# Designing a minibinder against an Aspergillus protein

The target is the azaphilone pigments biosynthesis cluster protein L N-terminal domain-containing protein from Aspergillus.

Target sequence: MADPIGLTASIIAIASLAYSSCRALSSTIRNLRDAPNTINELHGDLDTVQNLLRSLQSAFEGLDENELSAGQRRCFEDLEPYIRRCEVTYNTFAKTLSRLTSHSDEDRVSWRDRGRLHLERREIASLKNGLQKDKETLDIAINMATL

Starting binder: MSLEEIIEDIESLEELIEFIEGFIKVAKKKIANANPSSLPYYLSKLERLRQKHKKFEKKLEEAEEEEEELLEQ

Structure prediction before any mutation:
């Protein structure tokens, strides 16, 4: 059954939600004191992904869904669940970090002074690697939408 | 990287390469039907996609080599 919102509108909606989750994650990281370099290095990647998600929304707002080729439609059908996974990843990581800050009496929480959970270096590296692929996938999607 | 991490990396690279290949097919069709004024625009897009395709195929090859090394341990 066809999506009542339409494919283009669905992508705009999930990109907006992923943007909000990415922005929340970036904001949460900014509130950490003494975070490892690997965490602090995420700011650049997150800023880039935020900008790409806004560009994606703009590119898809300019599309006439009735003029999409079959090839474009197929690619965009695979893009929607990809962006949905990005949103979940950013939201989950932001929630994990927010739990660390919710146990502090201060405006900022030290990485070393807080945590019922330590984020493993592996989880941080995985997020960083995923962000590199997200930047590439989003850039390609923007180019396809403006093709 | 652990073996599990490299397997996930390979799978995500394969997915990205599939996106690139799909977009290349669409760009080639646009070029085939392009008027002279739009042709440089589509050719530029295709060249960017071919460069990304080559880049990520190389990264996939490197990841597959790392996987093989881990399996030999």
């Amino acid at each position: 059954m066809a999506d009542p919102i339409g494919l283009t509108a669905s992508i705009i909606a999930i990109a907006s939600l992923a943007y909000s989750s990415c922005r929340a994650l970036s904001s949460t990281i900014r509130n950490l004191r003494d975070a490892p370099n690997t965490i602090n290095e995420l700011h650049g990647d997150l800023d880039t992904v935020q900008n790409l998600l806004r560009s994606l929304q703009s590119a898809f707002e300019g599309l006439d869904e009735n003029e999409l080729s079959a090839g474009q439609r197929r690619c965009f059908e695979d893009l929607e669940p990809y962006i949905r996974r990005c949103e979940v990843t950013y939201n989950t990581f932001a929630k994990t970090l927010s739990r660390l800050t919710s146990h502090s009496d201060e405006d900022r929480v030290s990485w070393r002074d807080r945590g019922r959970l330590h984020l493993e270096r592996r989880e941080i590296a995985s997020l960083k690697n995923g962000l590199q692929k997200d930047k590439e996938t989003l850039d390609i999607a923007i180019n396809m939408a403006t093709l | 990287m652990s073996l599990e991490e490299i397997i996930e990396d390979i799978e995500s690279l394969e997915e990205l390469i599939e996106f690139i290949e799909g977009f290349i097919k669409v760009a080639k069709k646009k070029i085939a039907n392009a008027n002279p004024s739009s042709l440089p625009y589509y050719l530029s897009k295709l060249e960017r996609l071919r460069q990304k395709h080559k880049k990520f195929e190389k990264k996939l090859e490197e990841a597959e080599e790392e996987e093989e090394e881990l399996l030999e341990q």

All structures and binding outcomes here come from a model, and none has been measured.

## Candidate 1

In the binder's first helix, Glu5 forms a salt bridge with the target's Arg122. What happens with arginine in place of Glu5?

Prediction: The candidate ranks below the starting design, which remains the incumbent, the best so far. Arg5 still lies against Arg122, so repulsion between like charges probably replaces the attraction.

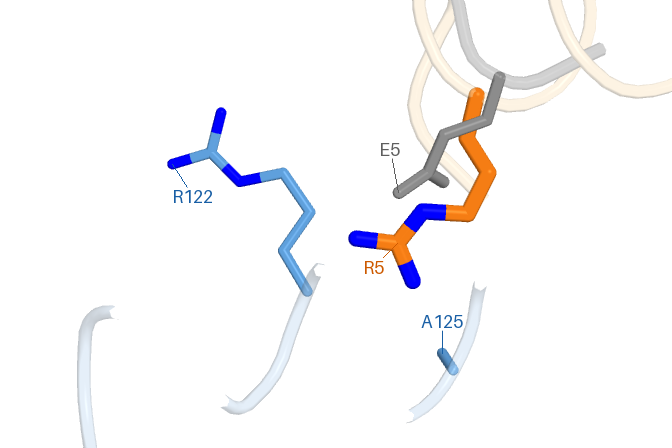
Arginine in place of Glu5 near Arg122 and Ala125, with the old side chain gray, the new one orange and target residues blue. Throughout, dashed lines are the polar contacts of just the one model drawn; the text follows the consensus of the predictions, so the two can differ.

## Candidate 2

Phe23, further along that helix, rests against the target's Cys75, Ile140, Ala141 and Met144. How does methionine in place of Phe23 fare?

Prediction: It comes out behind, and the model cannot place the binder reliably. Flexible methionine may suit this largely nonpolar patch less well in the present design, but no dependable contacts confirm that.

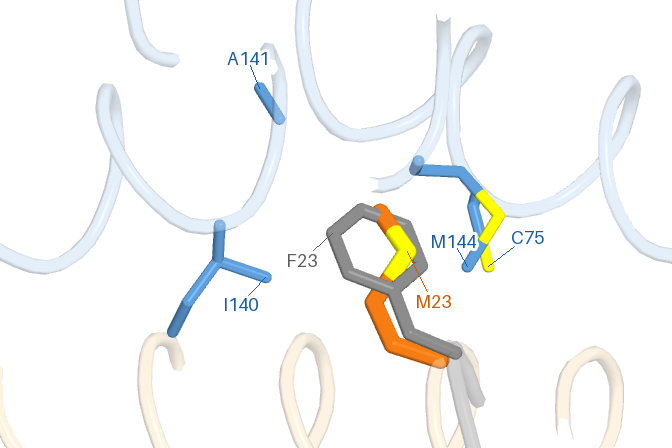
Methionine in place of Phe23, with the target's Cys75, Ile140, Ala141 and Met144.

## Candidate 3

The binder's Asp9 hydrogen-bonds to the target's Asn129 and pairs with its Lys133. What does isoleucine in place of Asp9 do?

Prediction: The candidate ranks higher and becomes the incumbent. Ile9 only grazes Asn129, but the binder's Glu8 and Ser12 gain hydrogen bonds to the target's Ser126 and Asn129, respectively, while Ser12 and Leu13 leave Lys133. The benefit may come from this resettling of the helix.

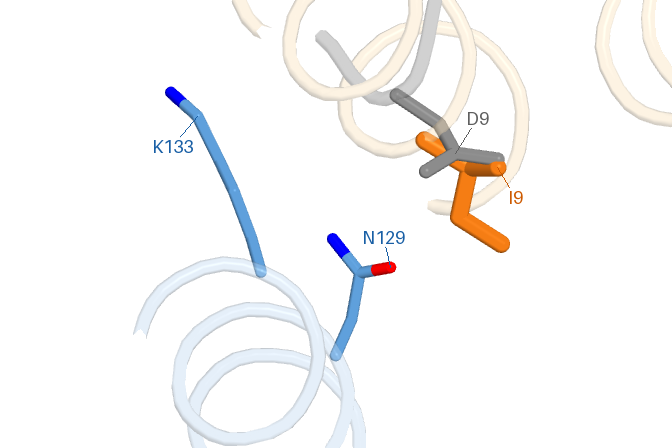
Isoleucine in place of Asp9, with the target's Asn129 and Lys133.

## Candidate 4

The binder's Glu5 now only brushes the target's Arg122 and Ala125. How does leucine in place of Glu5 compare?

Prediction: It scores far above the incumbent and takes over, keeping Ile9. Leu5 settles against Ala125, while the binder's Ile9 and Ser12 close up on the target's Asn129 and Lys133. Alanine's small nonpolar surface probably suits leucine better than a charged group.

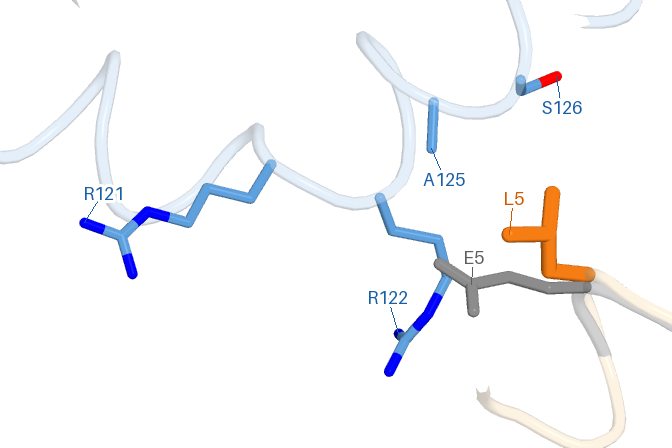
Leucine in place of Glu5, with the target's Arg121, Arg122, Ala125 and Ser126.

## Candidate 5

Lys55, in the binder's second helix, makes slight contact with the target's Glu136. What follows from leucine in place of Lys55?

Prediction: A much weaker binder is expected, so the incumbent stays. Leu55 finds no lasting partner. Losing a positive charge near Glu136 may matter, though so faint a contact hardly explains the size of the drop.

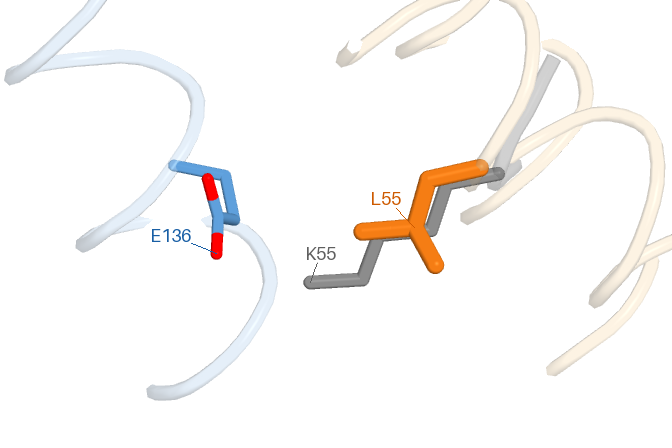
Leucine in place of Lys55, with the target's Glu136.

## Candidate 6

The binder's Phe19 lies against the target's Thr137 and Ile140. What is the effect of tyrosine in place of Phe19?

Prediction: This candidate falls far behind. Tyr19 keeps both contacts and reaches the target's Cys75, while the binder's Ser12 loses Lys133. With these neighbors, the added hydroxyl may be buried without a hydrogen-bond partner.

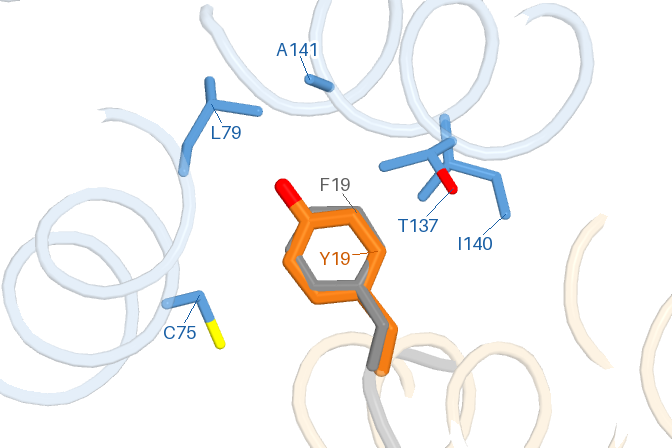
Tyrosine in place of Phe19, with the target's Cys75, Leu79, Thr137, Ile140 and Ala141.

## Candidate 7

This binder has valine in place of Leu16, phenylalanine in place of Ile20, arginine in place of Phe23 and threonine in place of Lys52. On the target, Leu16 touches Glu136, Ile20 touches Ile140, and Phe23 meets Cys75, Phe76, Ile140 and Met144. Lys52 bridges to Glu136 and Asp139 and leans on Ile140. How does the set fare?

Prediction: It ranks far lower, with no trustworthy binding arrangement. A charge in the nonpolar patch and the removal of salt bridges are plausible costs, but no substitution can be singled out.

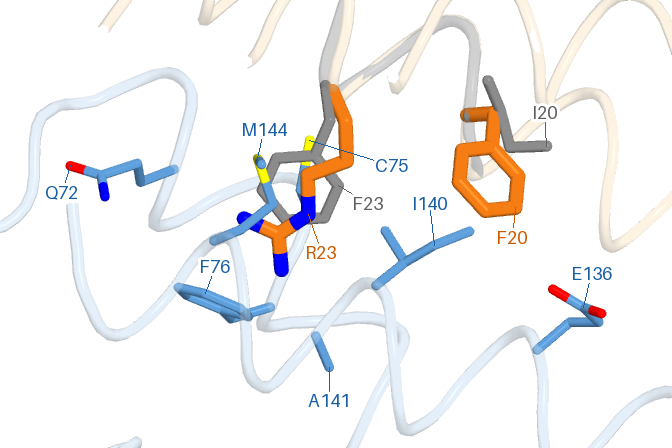
Arginine in place of Phe23 and phenylalanine in place of Ile20, overlaid on the incumbent's pose near the target's Cys75, Phe76, Ile140 and Met144.

## Candidate 8

The binder's Val26 sits against the target's Gly71 and Gln72. What happens with isoleucine in place of Val26?

Prediction: The candidate scores far below the incumbent. Ile26 keeps those contacts and adds the target's Cys75, but the binder's Ser12 loses Lys133. Glycine lets a partner approach closely, so even a little extra bulk may displace the helix.

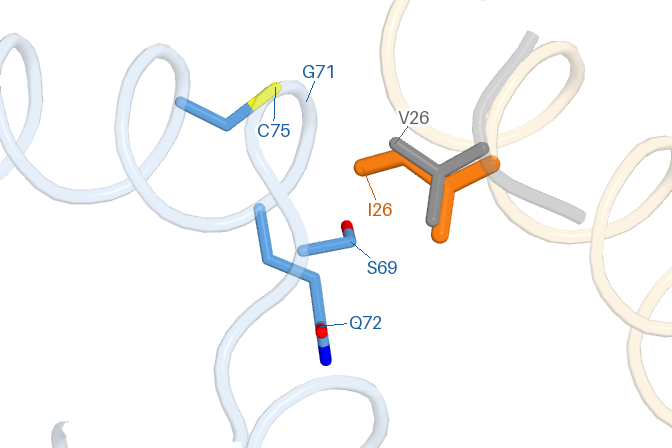
Isoleucine in place of Val26, with the target's Ser69, Gly71, Gln72 and Cys75.

## Candidate 9

The binder's Leu5 covers the target's Ala125. How does valine in place of Leu5 compare?

Prediction: It is expected to be a weaker binder. Val5 scarcely reaches Ala125, and the binder's Arg48 loses its salt bridge to the target's Asp139. Valine is probably too short here, and it also favors helices less than leucine does.

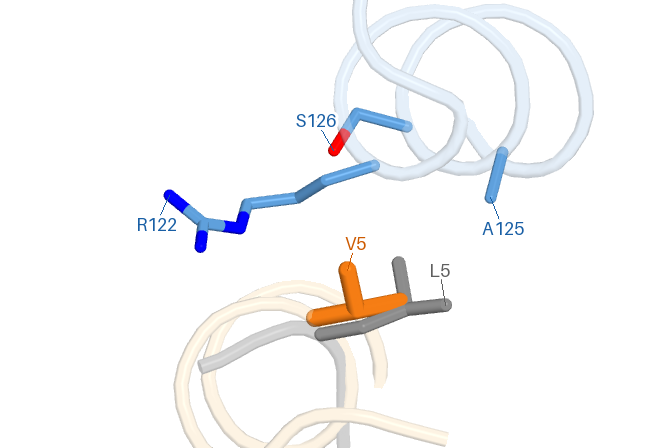
Valine in place of Leu5, with the target's Arg122, Ala125 and Ser126.

## Candidate 10

The binder takes glutamine in place of Leu16, methionine in place of Gly22, tryptophan in place of Phe23 and asparagine in place of Val26. On the target, Leu16 meets Glu136, Gly22 skims Cys75, Phe23 occupies the patch around Ile140, and Val26 touches Gly71 and Gln72. What is the combined effect?

Prediction: The candidate comes out far behind, and its position on the target is uncertain. Added bulk and polar amides may both disturb a close nonpolar fit, but their effects cannot be separated.

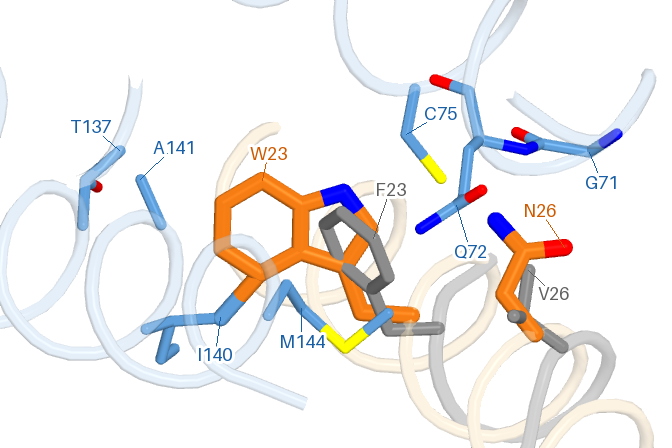
Tryptophan in place of Phe23 and asparagine in place of Val26, with the target's Gly71, Gln72, Cys75, Ile140 and Met144.

## Candidate 11

Here the binder has tyrosine in place of Glu4, phenylalanine in place of Leu5, valine in place of Ile9 and lysine in place of Arg48. Glu4 and Arg48 form salt bridges with the target's Arg122 and Asp139, while Leu5 and Ile9 touch its Ala125 and Asn129. Where does this candidate rank?

Prediction: It ranks lower. Tyr4 lies against Arg122, Phe5 spans Ala125 and Asn129, Val9 hardly reaches Asn129, and Lys48 has no stable partner. The binder's Ser12 also leaves the target's Lys133. The lost salt bridges may together outweigh the aromatic contacts.

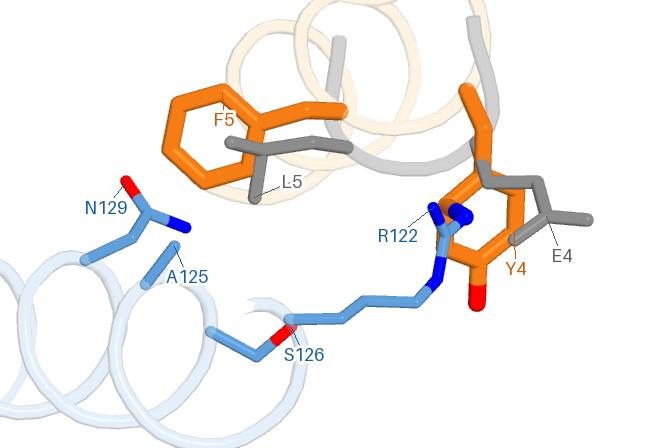
Phenylalanine in place of Leu5 and tyrosine in place of Glu4, with the target's Arg122, Ala125, Ser126 and Asn129.

## Candidate 12

Ala27, in the binder's first helix, has no persistent contact with the target. What does valine in place of Ala27 do?

Prediction: A far weaker binder is expected, and the model settles on no reliable complex. The contacts offer no explanation, though branched valine could crowd its neighbors or strain the helix.

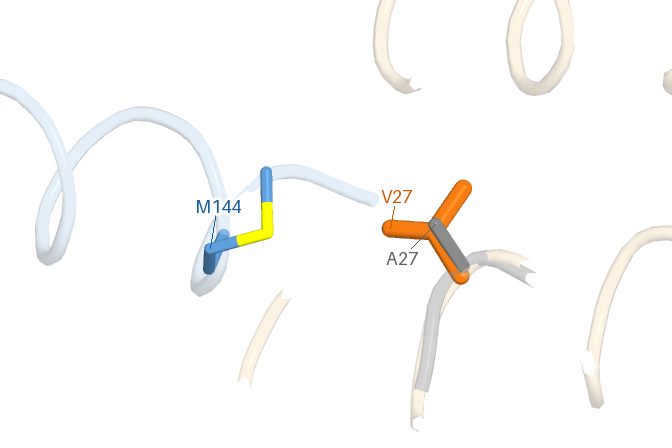
Valine in place of Ala27, overlaid on the incumbent's pose near the target's Met144.

## Candidate 13

The binder's Phe19 still contacts the target's Thr137 and Ile140. How does leucine in place of Phe19 fare?

Prediction: It comes out about level, and the incumbent stays. The binder sits differently, however, with Leu19 against the target's Gly71, Gln72, Met144 and Leu147. The tie therefore does not show that leucine can do the ring's job at the original spot.

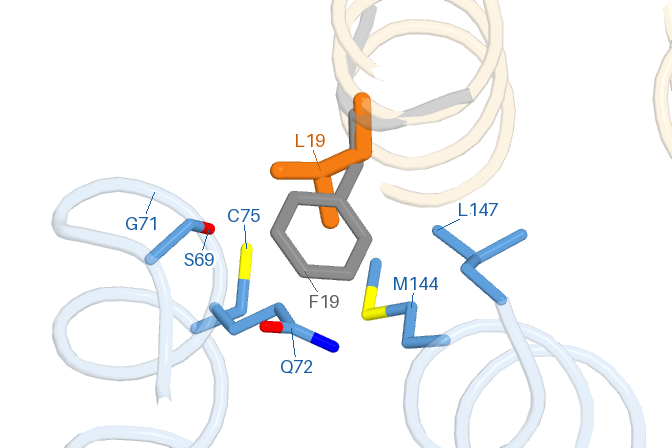
Leucine in place of Phe19, with the old binder overlaid on the new pose near the target's Gly71, Gln72, Met144 and Leu147.

## Candidate 14

The binder's Gly22 lightly touches the target's Cys75. What follows from methionine in place of Gly22 alone?

Prediction: The candidate scores below the incumbent. Met22 rests on Cys75, but the binder's Ser12 and Phe23 lose the target's Lys133 and Phe76, and its Lys45 loses a hydrogen bond to the target's Asn143 backbone. The long side chain may prop the surfaces apart.

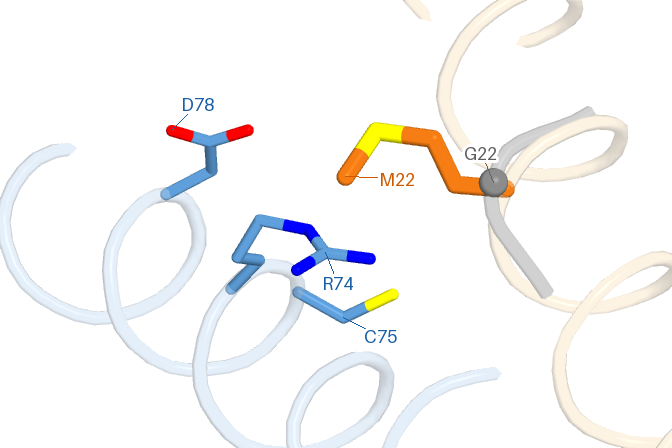
Methionine in place of Gly22, with the target's Arg74, Cys75 and Asp78.

## Candidate 15

This binder carries proline in place of Glu8, lysine in place of Ile9, tryptophan in place of Tyr42 and arginine in place of Lys45. On the target, Glu8 hydrogen-bonds to Ser126, Ile9 touches Asn129 and Tyr42 touches Leu147. Lys45 bonds to the Asn143 backbone and lies along Met144 and Leu147. How does it compare?

Prediction: It falls far behind. Trp42 reaches Met144 as well as Leu147, and Arg45 keeps the backbone bond. Pro8 and Lys9 have no lasting contacts, and the binder's Leu5 and Ser12 lose Ala125 and Asn129. Proline may distort the first helix, though nothing isolates its effect.

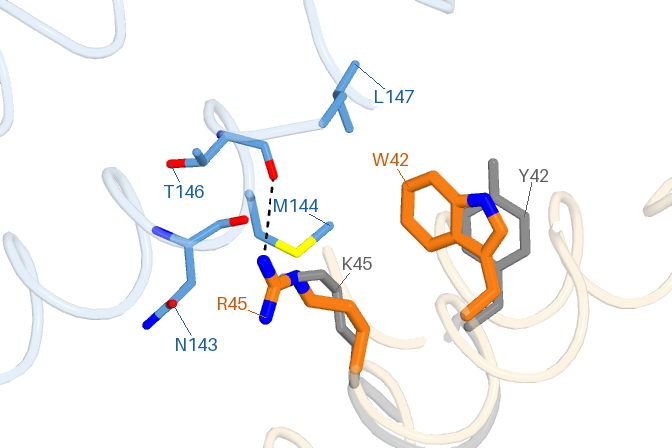
Arginine in place of Lys45 and tryptophan in place of Tyr42, with the target's Asn143, Met144, Thr146 and Leu147.

## Candidate 16

The binder receives tyrosine in place of Phe19, alanine in place of both Ile20 and Phe23, and glutamine in place of Arg50. On the target, Phe19 touches Thr137 and Ile140, Ile20 touches Ile140, and Phe23 meets Cys75, Phe76, Ile140 and Met144. Arg50 has no regular partner. What is the result?

Prediction: The candidate comes out ahead and becomes the incumbent. Tyr19 hydrogen-bonds to the Cys75 backbone and contacts Cys75, Thr137, Ile140, Ala141 and Met144. Ala20 grazes Ile140, Ala23 touches Met144, and Gln50 stays unengaged. Tyrosine alone ranked far lower, so the smaller neighbors may give it room to enter the patch and satisfy its hydroxyl. The gain belongs to the set as a whole.

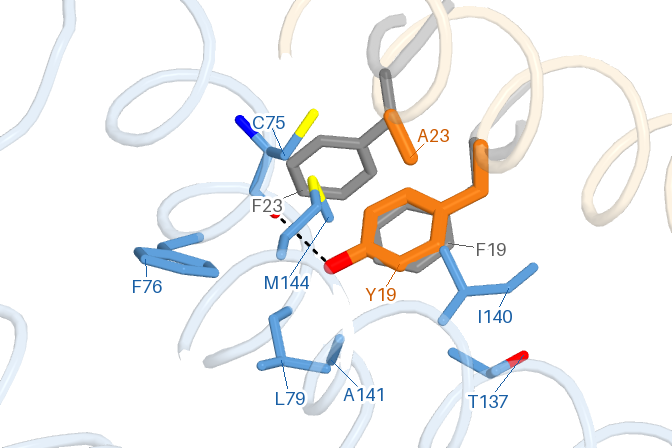
Tyrosine in place of Phe19 and alanine in place of Phe23, with the target's Cys75, Thr137, Ile140, Ala141 and Met144.

## The final design

Candidate 16 is the best overall, carrying Leu5, Ile9, Tyr19, Ala20, Ala23 and Gln50. It ranks far above the starting design, and its predicted interface is confident.

Final binder: MSLELIIEIIESLEELIEYAEGAIKVAKKKIANANPSSLPYYLSKLERLQQKHKKFEKKLEEAEEEEEELLEQ

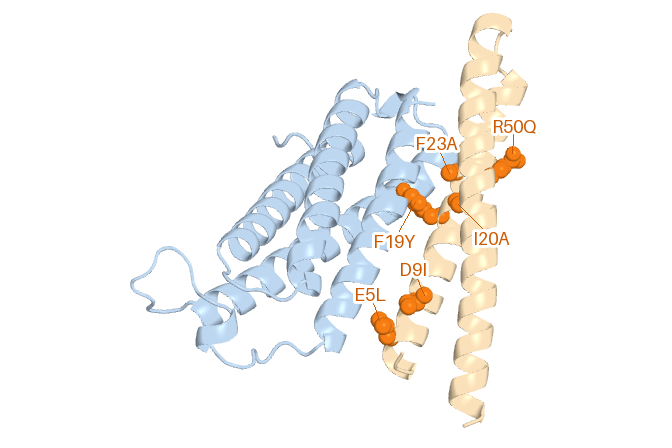
The final complex, with the target pale blue, the binder pale orange and side chains that differ from the start as orange spheres.

## What the predictions favor

At the center, the predictions favor an aromatic side chain in the target's patch of Cys75, Thr137, Ile140, Ala141 and Met144. The binder's Tyr19 fills it when accompanied by alanines at 20 and 23. Nearby, Gly22, Val26 and Ala27 each rank above the larger residue tried alone.

Near the binder's N-terminus, they favor leucine at 5 against the target's Ala125, and isoleucine over aspartate at 9. The binder's Glu4, Glu8, Ser12 and Glu15 supply polar partners for the target's Arg122, Ser126, Asn129 and Lys133, respectively, with Leu16 lying alongside Lys133.

On the second helix, the favored design presents Arg48, Lys52 and Lys55 to the target's acidic Glu136 and Asp139, while its Tyr41, Tyr42 and Lys45 hold the target's end at Thr146 and Leu147.

The predictions argue against a positive charge facing the target's Arg122, giving up the binder's Lys55, introducing Tyr19 without changing its neighbors, and adding bulk beside the target's Gly71 and Cys75.